# Tuning a minibinder against a methyltransferase DNA-binding domain

The target is an Armatimonadota protein containing a methylated-DNA-[protein]-cysteine S-methyltransferase DNA-binding domain: MDDDDAPAPDAFDAVYEHVRGIPTGMVASYGDVGAAVGVTARTVGWAMRYTPEGVPWQRVVGSDGYLRIAKRSPHLKALQRSLLEAEGVTFDENGRVNRKHFRSG

The starting design is a 72-residue minibinder: SLRRRFRRMLRRIIQRAADRLKRMIFAADPDGEEEEDEEALGEGEIAARRRIEINHYLTMFLIKLNRALFMQ

Co-folded model of the target and the binder:
Amino acid sequence: MDDDDAPAPDAFDAVYEHVRGIPTGMVASYGDVGAAVGVTARTVGWAMRYTPEGVPWQRVVGSDGYLRIAKRSPHLKALQRSLLEAEGVTFDENGRVNRKHFRSG
Amino acid sequence: SLRRRFRRMLRRIIQRAADRLKRMIFAADPDGEEEEDEEALGEGEIAARRRIEINHYLTMFLIKLNRALFMQ
């Protein structure tokens, strides 16, 4: 049951802290973030919907380089791309983030 | 320098607007898996569609602004 000021789940907090550590100009996959904090990629996807202010959600992308922030919002995907391009991230002709920007590990 | 500080401030403003738009878009259409649009639209559903359309226009504006200020 929710209460008046219930915090986000502990698993989401760990995801947010890891994502905060992704440097400007770099990205990580949902799977890499999940592996780093011990949750599934699906859980990371849900966490990216609920990010508090200051979490750079734009830096989390599909492992294939596609932007997956919203299934039904091409405008939100375009916004994510615009934020990443302002950080110096480049995309290939298929719309995938170039591999050089991936922080694996 | 004042110019670098100003650009940093603008970057933060755009980031905050983007974060807010993301939350508003998900609030207006969470997942999109709940219901089909096969039924006749009620007044609440029409208002929700209008909100989604407005969010898309604001998103496009923000993308253009970000590109004009920090890209090309």

The site combines a helical stretch of the target, from P74 to E87, with nearby residues including M48, R49, T51, W57, Q58 and I69. The binder presents two helices to it, joined by a loop.

Every structure and outcome here is computed, and none comes from a binding measurement. Each round makes one mutation in the binder and compares the result with the incumbent, the best design so far.

## Round 1: D31E

Problem: The binder's loop residue D31 forms a salt bridge with target R49. Is the D31E variant predicted to bind more tightly than the incumbent?

Solution: No, about as tightly, so D31 stays. Glutamate keeps the charge but finds no lasting partner, which suggests that this salt bridge contributes little.

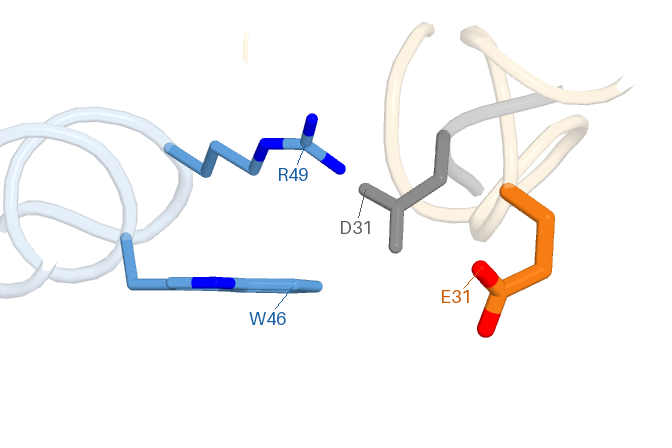
D31E near target W46 and R49, with the old side chain gray, the new one orange and target residues blue. In every panel, a dashed line is a polar contact in that particular model; the description keeps to bonds found in a majority of the models.

## Round 2: F70L

Problem: F70, in the binder's second helix, only grazes target A86. Does the modelled F70L variant hold on as well as before?

Solution: Yes, about as well, and the incumbent stands. Leucine settles against A86. Binder R23 also reaches target Y50, while binder L62 leaves target L79, so the gains and losses may cancel.

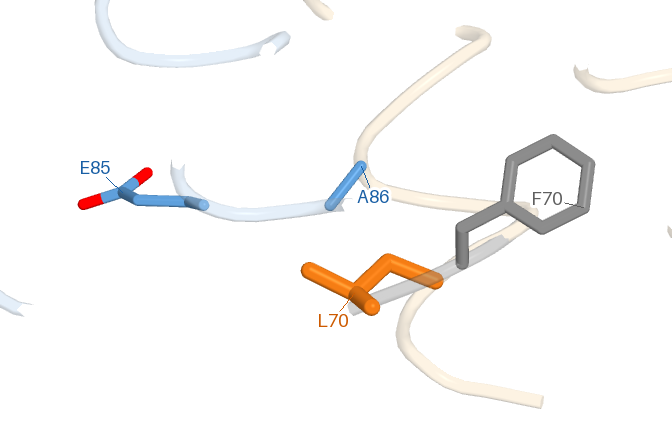
F70L beside target E85 and A86.

## Round 3: K22M

Problem: K22, in the binder's first helix, hydrogen-bonds to target T51 and the M48 backbone, and lies against W57, I69 and L76. Does K22M improve the predicted fit?

Solution: No, predicted binding worsens, and K22 stays. The variant's placement is too uncertain to read contacts from. Methionine resembles lysine's hydrocarbon stem but lacks its amine, so lost hydrogen bonding is a plausible cause.

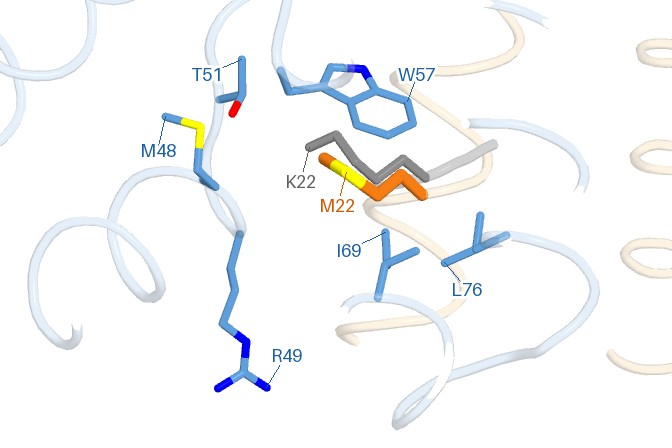
K22M with target M48, R49, T51, W57, I69 and L76.

## Round 4: M60Y

Problem: Binder M60, in the second helix, brushes target H75. What does M60Y do to predicted binding?

Solution: Very little, and it is not kept. Tyrosine makes no consistent contact with the target, so its extra surface apparently goes unused.

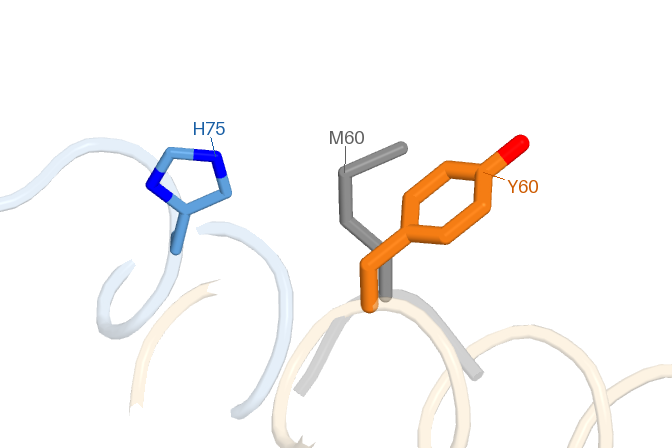
M60Y near target H75.

## Round 5: F70Y

Problem: Binder F70 still sits at the edge of target A86. Does F70Y affect binding in the model?

Solution: It doesn't appear to, so F70 remains. As with leucine, the new side chain meets A86 and binder R23 meets target Y50. A closer touch from this position seems to add little.

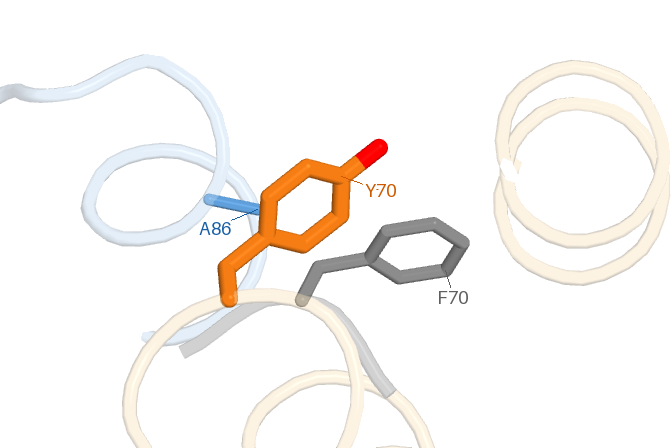
F70Y beside target A86.

## Round 6: Q15H

Problem: Binder Q15, in the first helix, hydrogen-bonds to target Q58. Is Q15H expected to bind more tightly than the incumbent?

Solution: No, about the same, and Q15 stays. Histidine preserves the Q58 bond and touches target G54, whose backbone also gains a hydrogen bond with binder D19. Binder F26 loses contact with target I69, perhaps offsetting these additions.

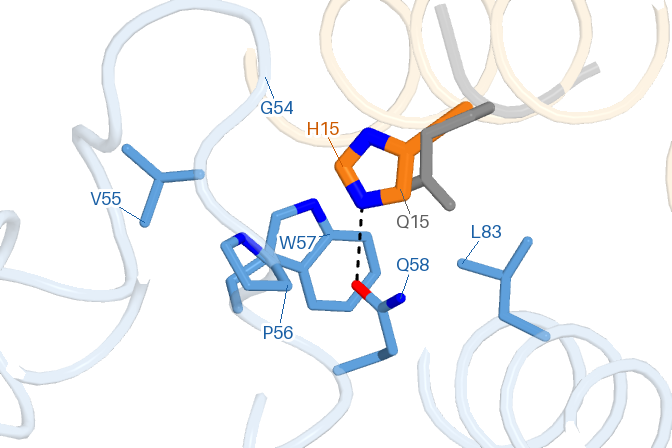
Q15H with target G54, W57, Q58 and their neighbors.

## Round 7: H56F

Problem: H56, in the binder's second helix, rests against target H75. Is the H56F variant predicted to hold on as well as before?

Solution: Yes, and even better, making it the new incumbent. Phenylalanine covers both H75 and A78, and the binder shifts. Its L21, M60 and I63 gain contacts with target L79, S82 and L83, respectively, while its T59, L62 and I63 give up H75, L79 and A78. A nonpolar ring probably suits this face of the target helix, though the rearrangement may share the credit.

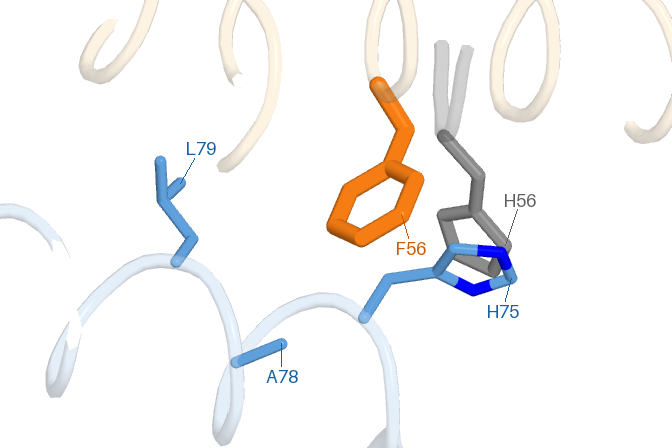
H56F with target H75, A78 and L79, the old binder overlaid on the new pose.

## Round 8: K22R

Problem: Binder K22 now hydrogen-bonds to target T51 and the backbones of M48 and R49, alongside W57, I69 and L76. Does K22R improve complementarity in the model?

Solution: No, predicted binding worsens, so lysine stays. Arginine bonds to T51 and the R49 backbone but loses M48 and I69, while binder M60 picks up target A78. Positive charge alone is evidently not enough: the broad guanidinium group probably fits less well than a compact amine.

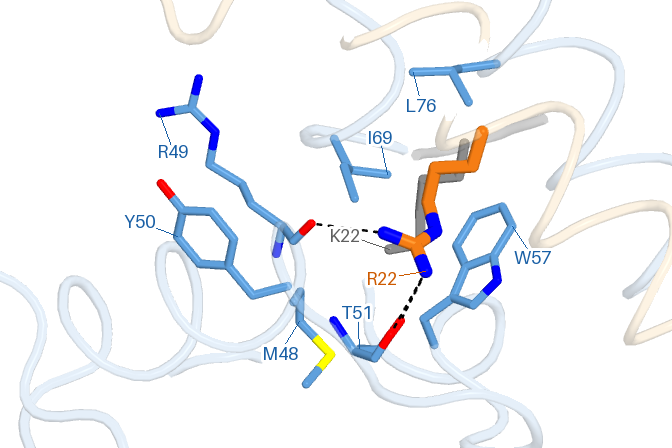
K22R with target M48, R49, T51, W57, I69 and L76.

## Round 9: N66Y

Problem: N66, in the binder's second helix, originally hydrogen-bonded to target S82 but has no stable partner in the incumbent. What consequence does N66Y have for predicted binding?

Solution: It becomes much stronger, and N66Y joins H56F in the incumbent. Tyrosine lies against target A86. Covering that small nonpolar side chain with a broad ring probably helps, although this contact hardly explains so large a gain.

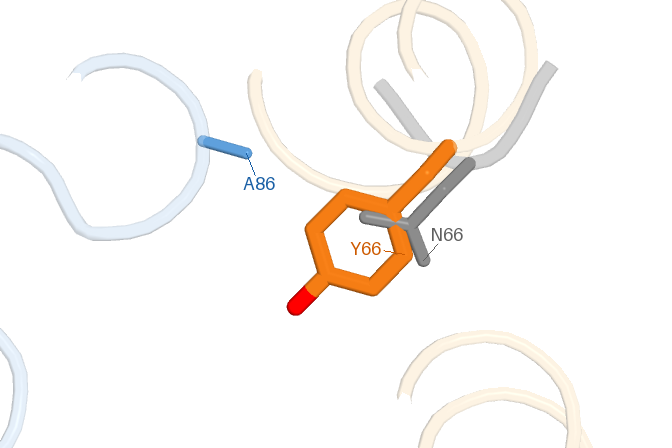
N66Y beside target A86.

## Round 10: K22V

Problem: Binder K22 keeps its hydrogen bonds to target M48, R49 and T51, and touches W57 and L76. Does K22V affect modelled binding?

Solution: It seems to: predicted binding weakens, and the mutation is dropped. Valine still touches W57 and L76 but makes none of the hydrogen bonds, suggesting that nonpolar contact is only part of this position's job.

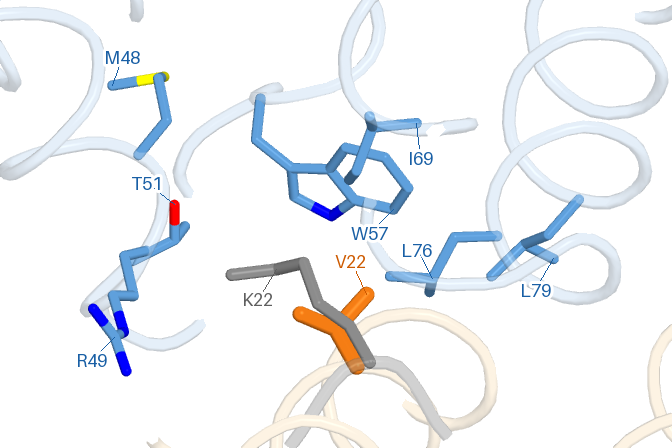
K22V with target M48, R49, T51, W57 and L76.

## Round 11: I25V

Problem: Binder I25, in the first helix, leans on target L76. Is I25V predicted to bind more tightly than the incumbent?

Solution: No, about as tightly, and I25 stays. Valine is a carbon smaller but still reaches L76, which appears to be enough.

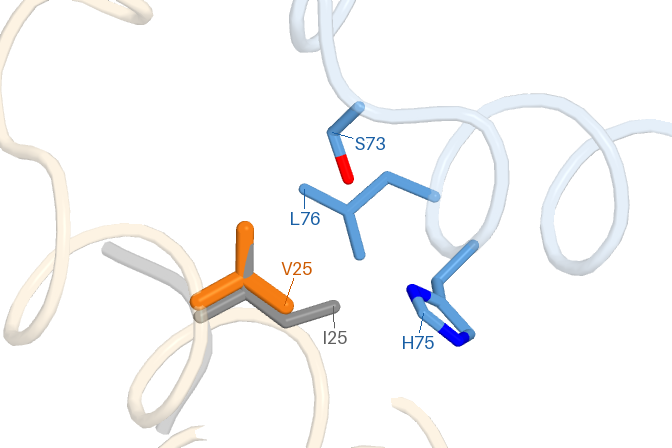
I25V with target S73, H75 and L76.

## Round 12: Q15E

Problem: Binder Q15 still hydrogen-bonds to target Q58. Does the modelled Q15E variant hold on as well as before?

Solution: Yes, about as well, leaving the incumbent unchanged. Glutamate has no persistent target contact. Since histidine keeps the Q58 bond and glutamate loses it with the same outcome, that bond looks dispensable.

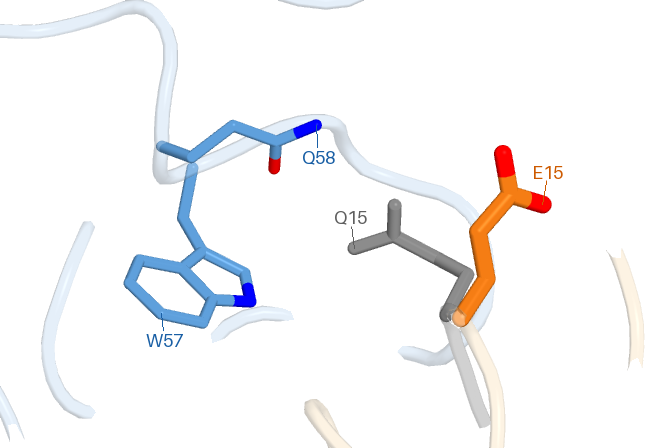
Q15E near target W57 and Q58.

## Round 13: E53N

Problem: The binder's E53, in the second helix, hydrogen-bonds to target H75. Does E53N improve the predicted fit?

Solution: No, predicted binding is essentially unchanged, and glutamate stays. Asparagine also bonds to H75, so the interaction seems not to need a negative charge.

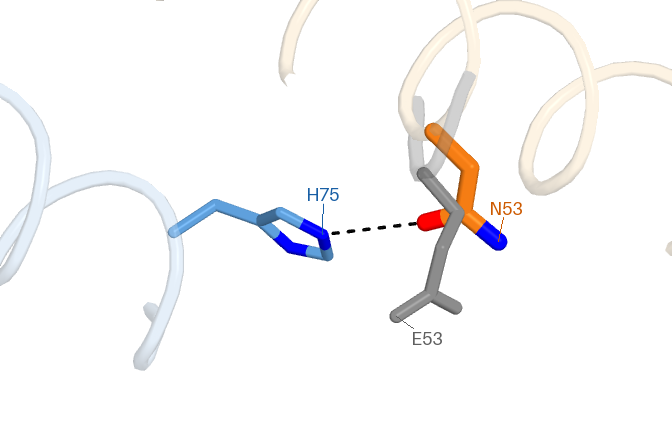
E53N beside target H75.

## Round 14: D29Y

Problem: D29, in the binder's loop, makes no regular contact with the target. What does D29Y do to predicted binding?

Solution: It becomes stronger, and D29Y is carried forward. Tyrosine has no regular target contact either, but the loop around it engages. Binder G32 forms backbone-to-backbone hydrogen bonds with target K71 and R72, and binder E34 does so with R72, while binder E53 loses its bond to H75. The mutation may act indirectly, favoring a loop shape that pairs with the target's backbone.

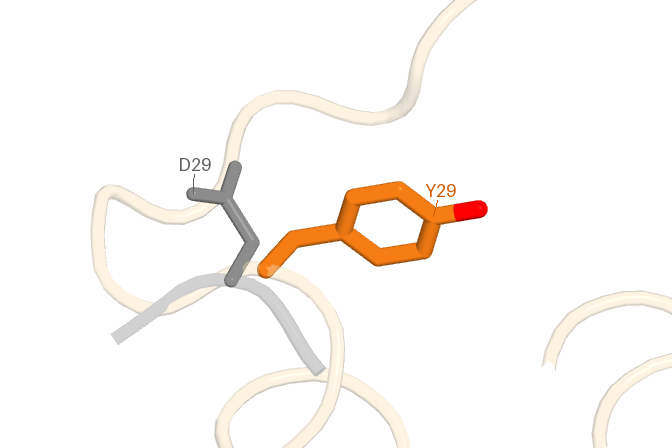
D29Y, with no target residue close enough to be drawn.

## Round 15: I63A

Problem: Binder I63, in the second helix, sits against target S82 and L83. Does I63A affect binding in the model?

Solution: It seems to: predicted binding weakens, so I63 stays. Alanine only skims S82 and misses L83, probably leaving a gap between the helices. Farther away, binder E34 loses target P74 and binder E36 loses its salt bridge with R72. A new contact between binder R67 and target E85 does not compensate.

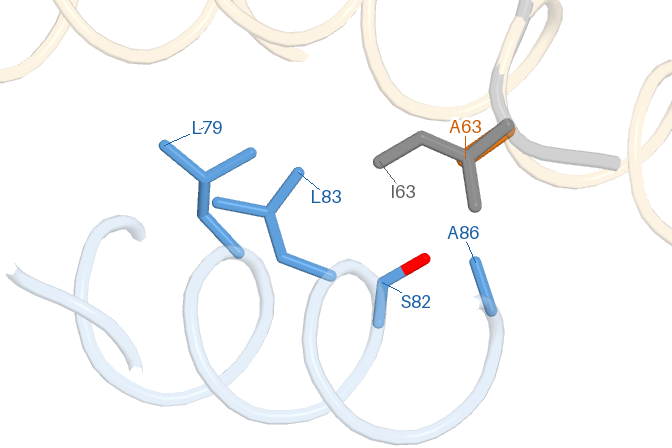
I63A with target L79, S82, L83 and A86.

## Round 16: R11Y

Problem: Binder R11, in the first helix, now has only glancing contact with target T24, A86 and E87. Is R11Y expected to bind more tightly than the incumbent?

Solution: No, about the same, and it is not adopted. Tyrosine lies against E87 and hydrogen-bonds to it. At the rim of the site, such a bond may do little more than replace one with water.

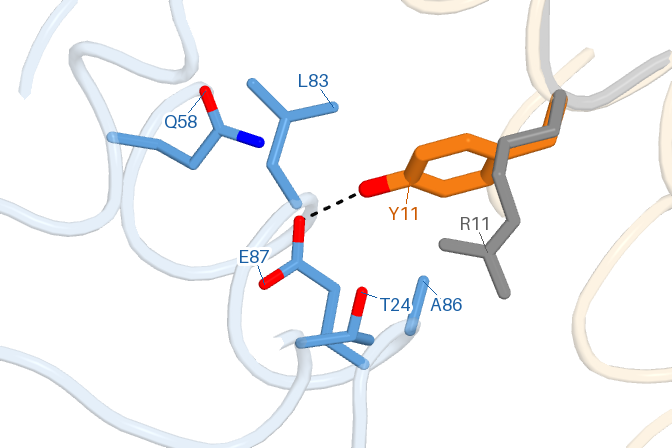
R11Y with target T24, A86, E87 and their neighbors.

## Round 17: A18G

Problem: Binder A18, in the first helix, nestles against target L79 and L83. Is the A18G variant predicted to hold on as well as before?

Solution: Yes, about as well, and A18 remains. Glycine makes only faint contact with W57 and L79. However, binder R16 meets target E53 and binder D19 bonds to the G54 backbone, possibly making up for the missing methyl group.

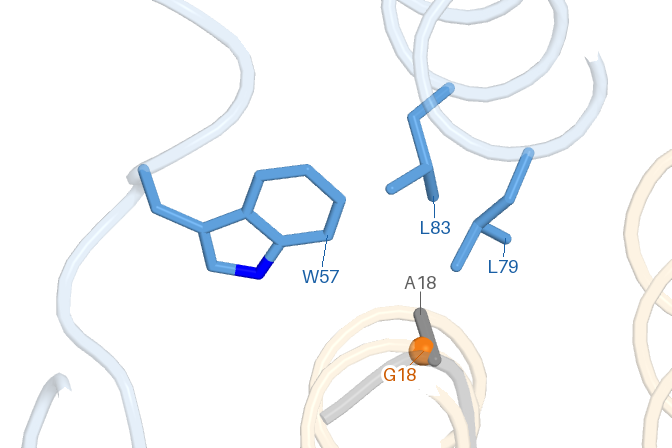
A18G with target W57, L79 and L83.

## Round 18: K22F

Problem: Binder K22 bonds to target M48, R49 and T51, and runs past W57, I69 and L76. Does K22F improve complementarity in the model?

Solution: No, predicted binding worsens, and lysine is retained. The ring touches R49, W57, I69 and L76, and binder R67 gains target E85, but the lysine's hydrogen bonds are gone. Together, the substitutions here suggest a pocket suited to a slender stem ending in an amine.

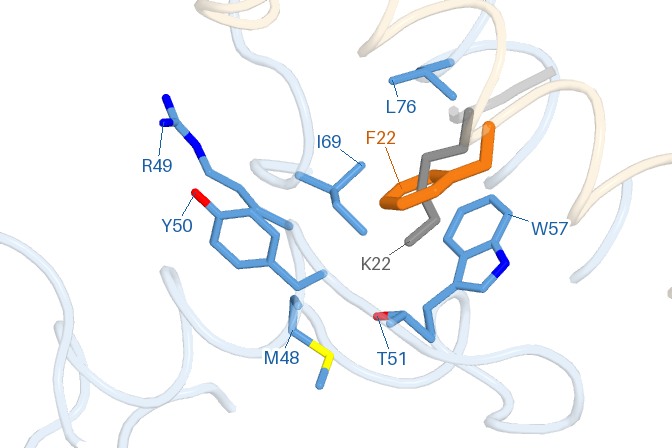
K22F with target M48, R49, T51, W57, I69 and L76.

## Round 19: M71D

Problem: M71, just beyond the binder's second helix, touches target A86. What consequence does M71D have for predicted binding?

Solution: Almost none, and the incumbent stands. Aspartate makes no reliable target contact, so the methionine's contribution is probably small.

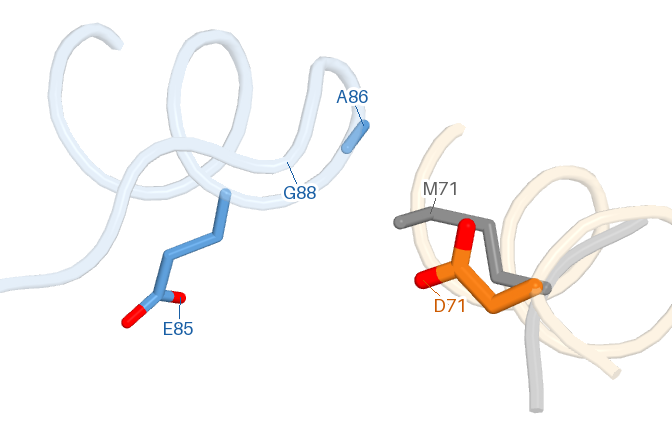
M71D near target E85, A86 and G88.

## What this target wants

The best design combines H56F, N66Y and D29Y. It is predicted to bind far better than the start, with a confidently modelled interface.

Its sequence is: SLRRRFRRMLRRIIQRAADRLKRMIFAAYPDGEEEEDEEALGEGEIAARRRIEINFYLTMFLIKLYRALFMQ

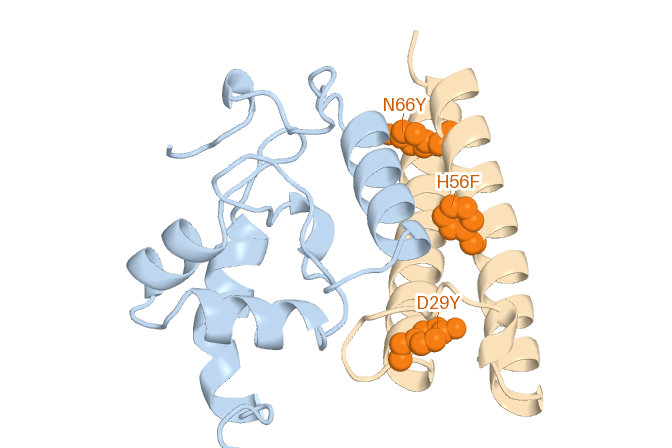
The final complex, with the target pale blue, the binder pale orange and the side chains that differ from the start shown as orange spheres.

The predictions favor lysine at binder position 22, its stem against target W57, I69 and L76 and its amine bonded to T51 and the M48 and R49 backbones. Methionine, arginine, valine and phenylalanine all fare worse.

Along the target helix, they favor substantial, largely nonpolar side chains on the binder: phenylalanine at 56 over H75 and A78, isoleucine at 63 against S82 and L83, and tyrosine at 66 over A86. Binder L21 and F26 add nonpolar contact, though neither is tested. Tyrosine at 29 is also favored, apparently because it helps the binder's loop pair with the backbone of target K71 and R72.

Binder positions 11, 15, 18, 25, 31, 53, 60, 70 and 71 tolerate the substitutions tried without a predicted gain, so an extra contact is no guarantee of progress. The changes to avoid, on these predictions, are replacing K22 and trimming I63 to alanine.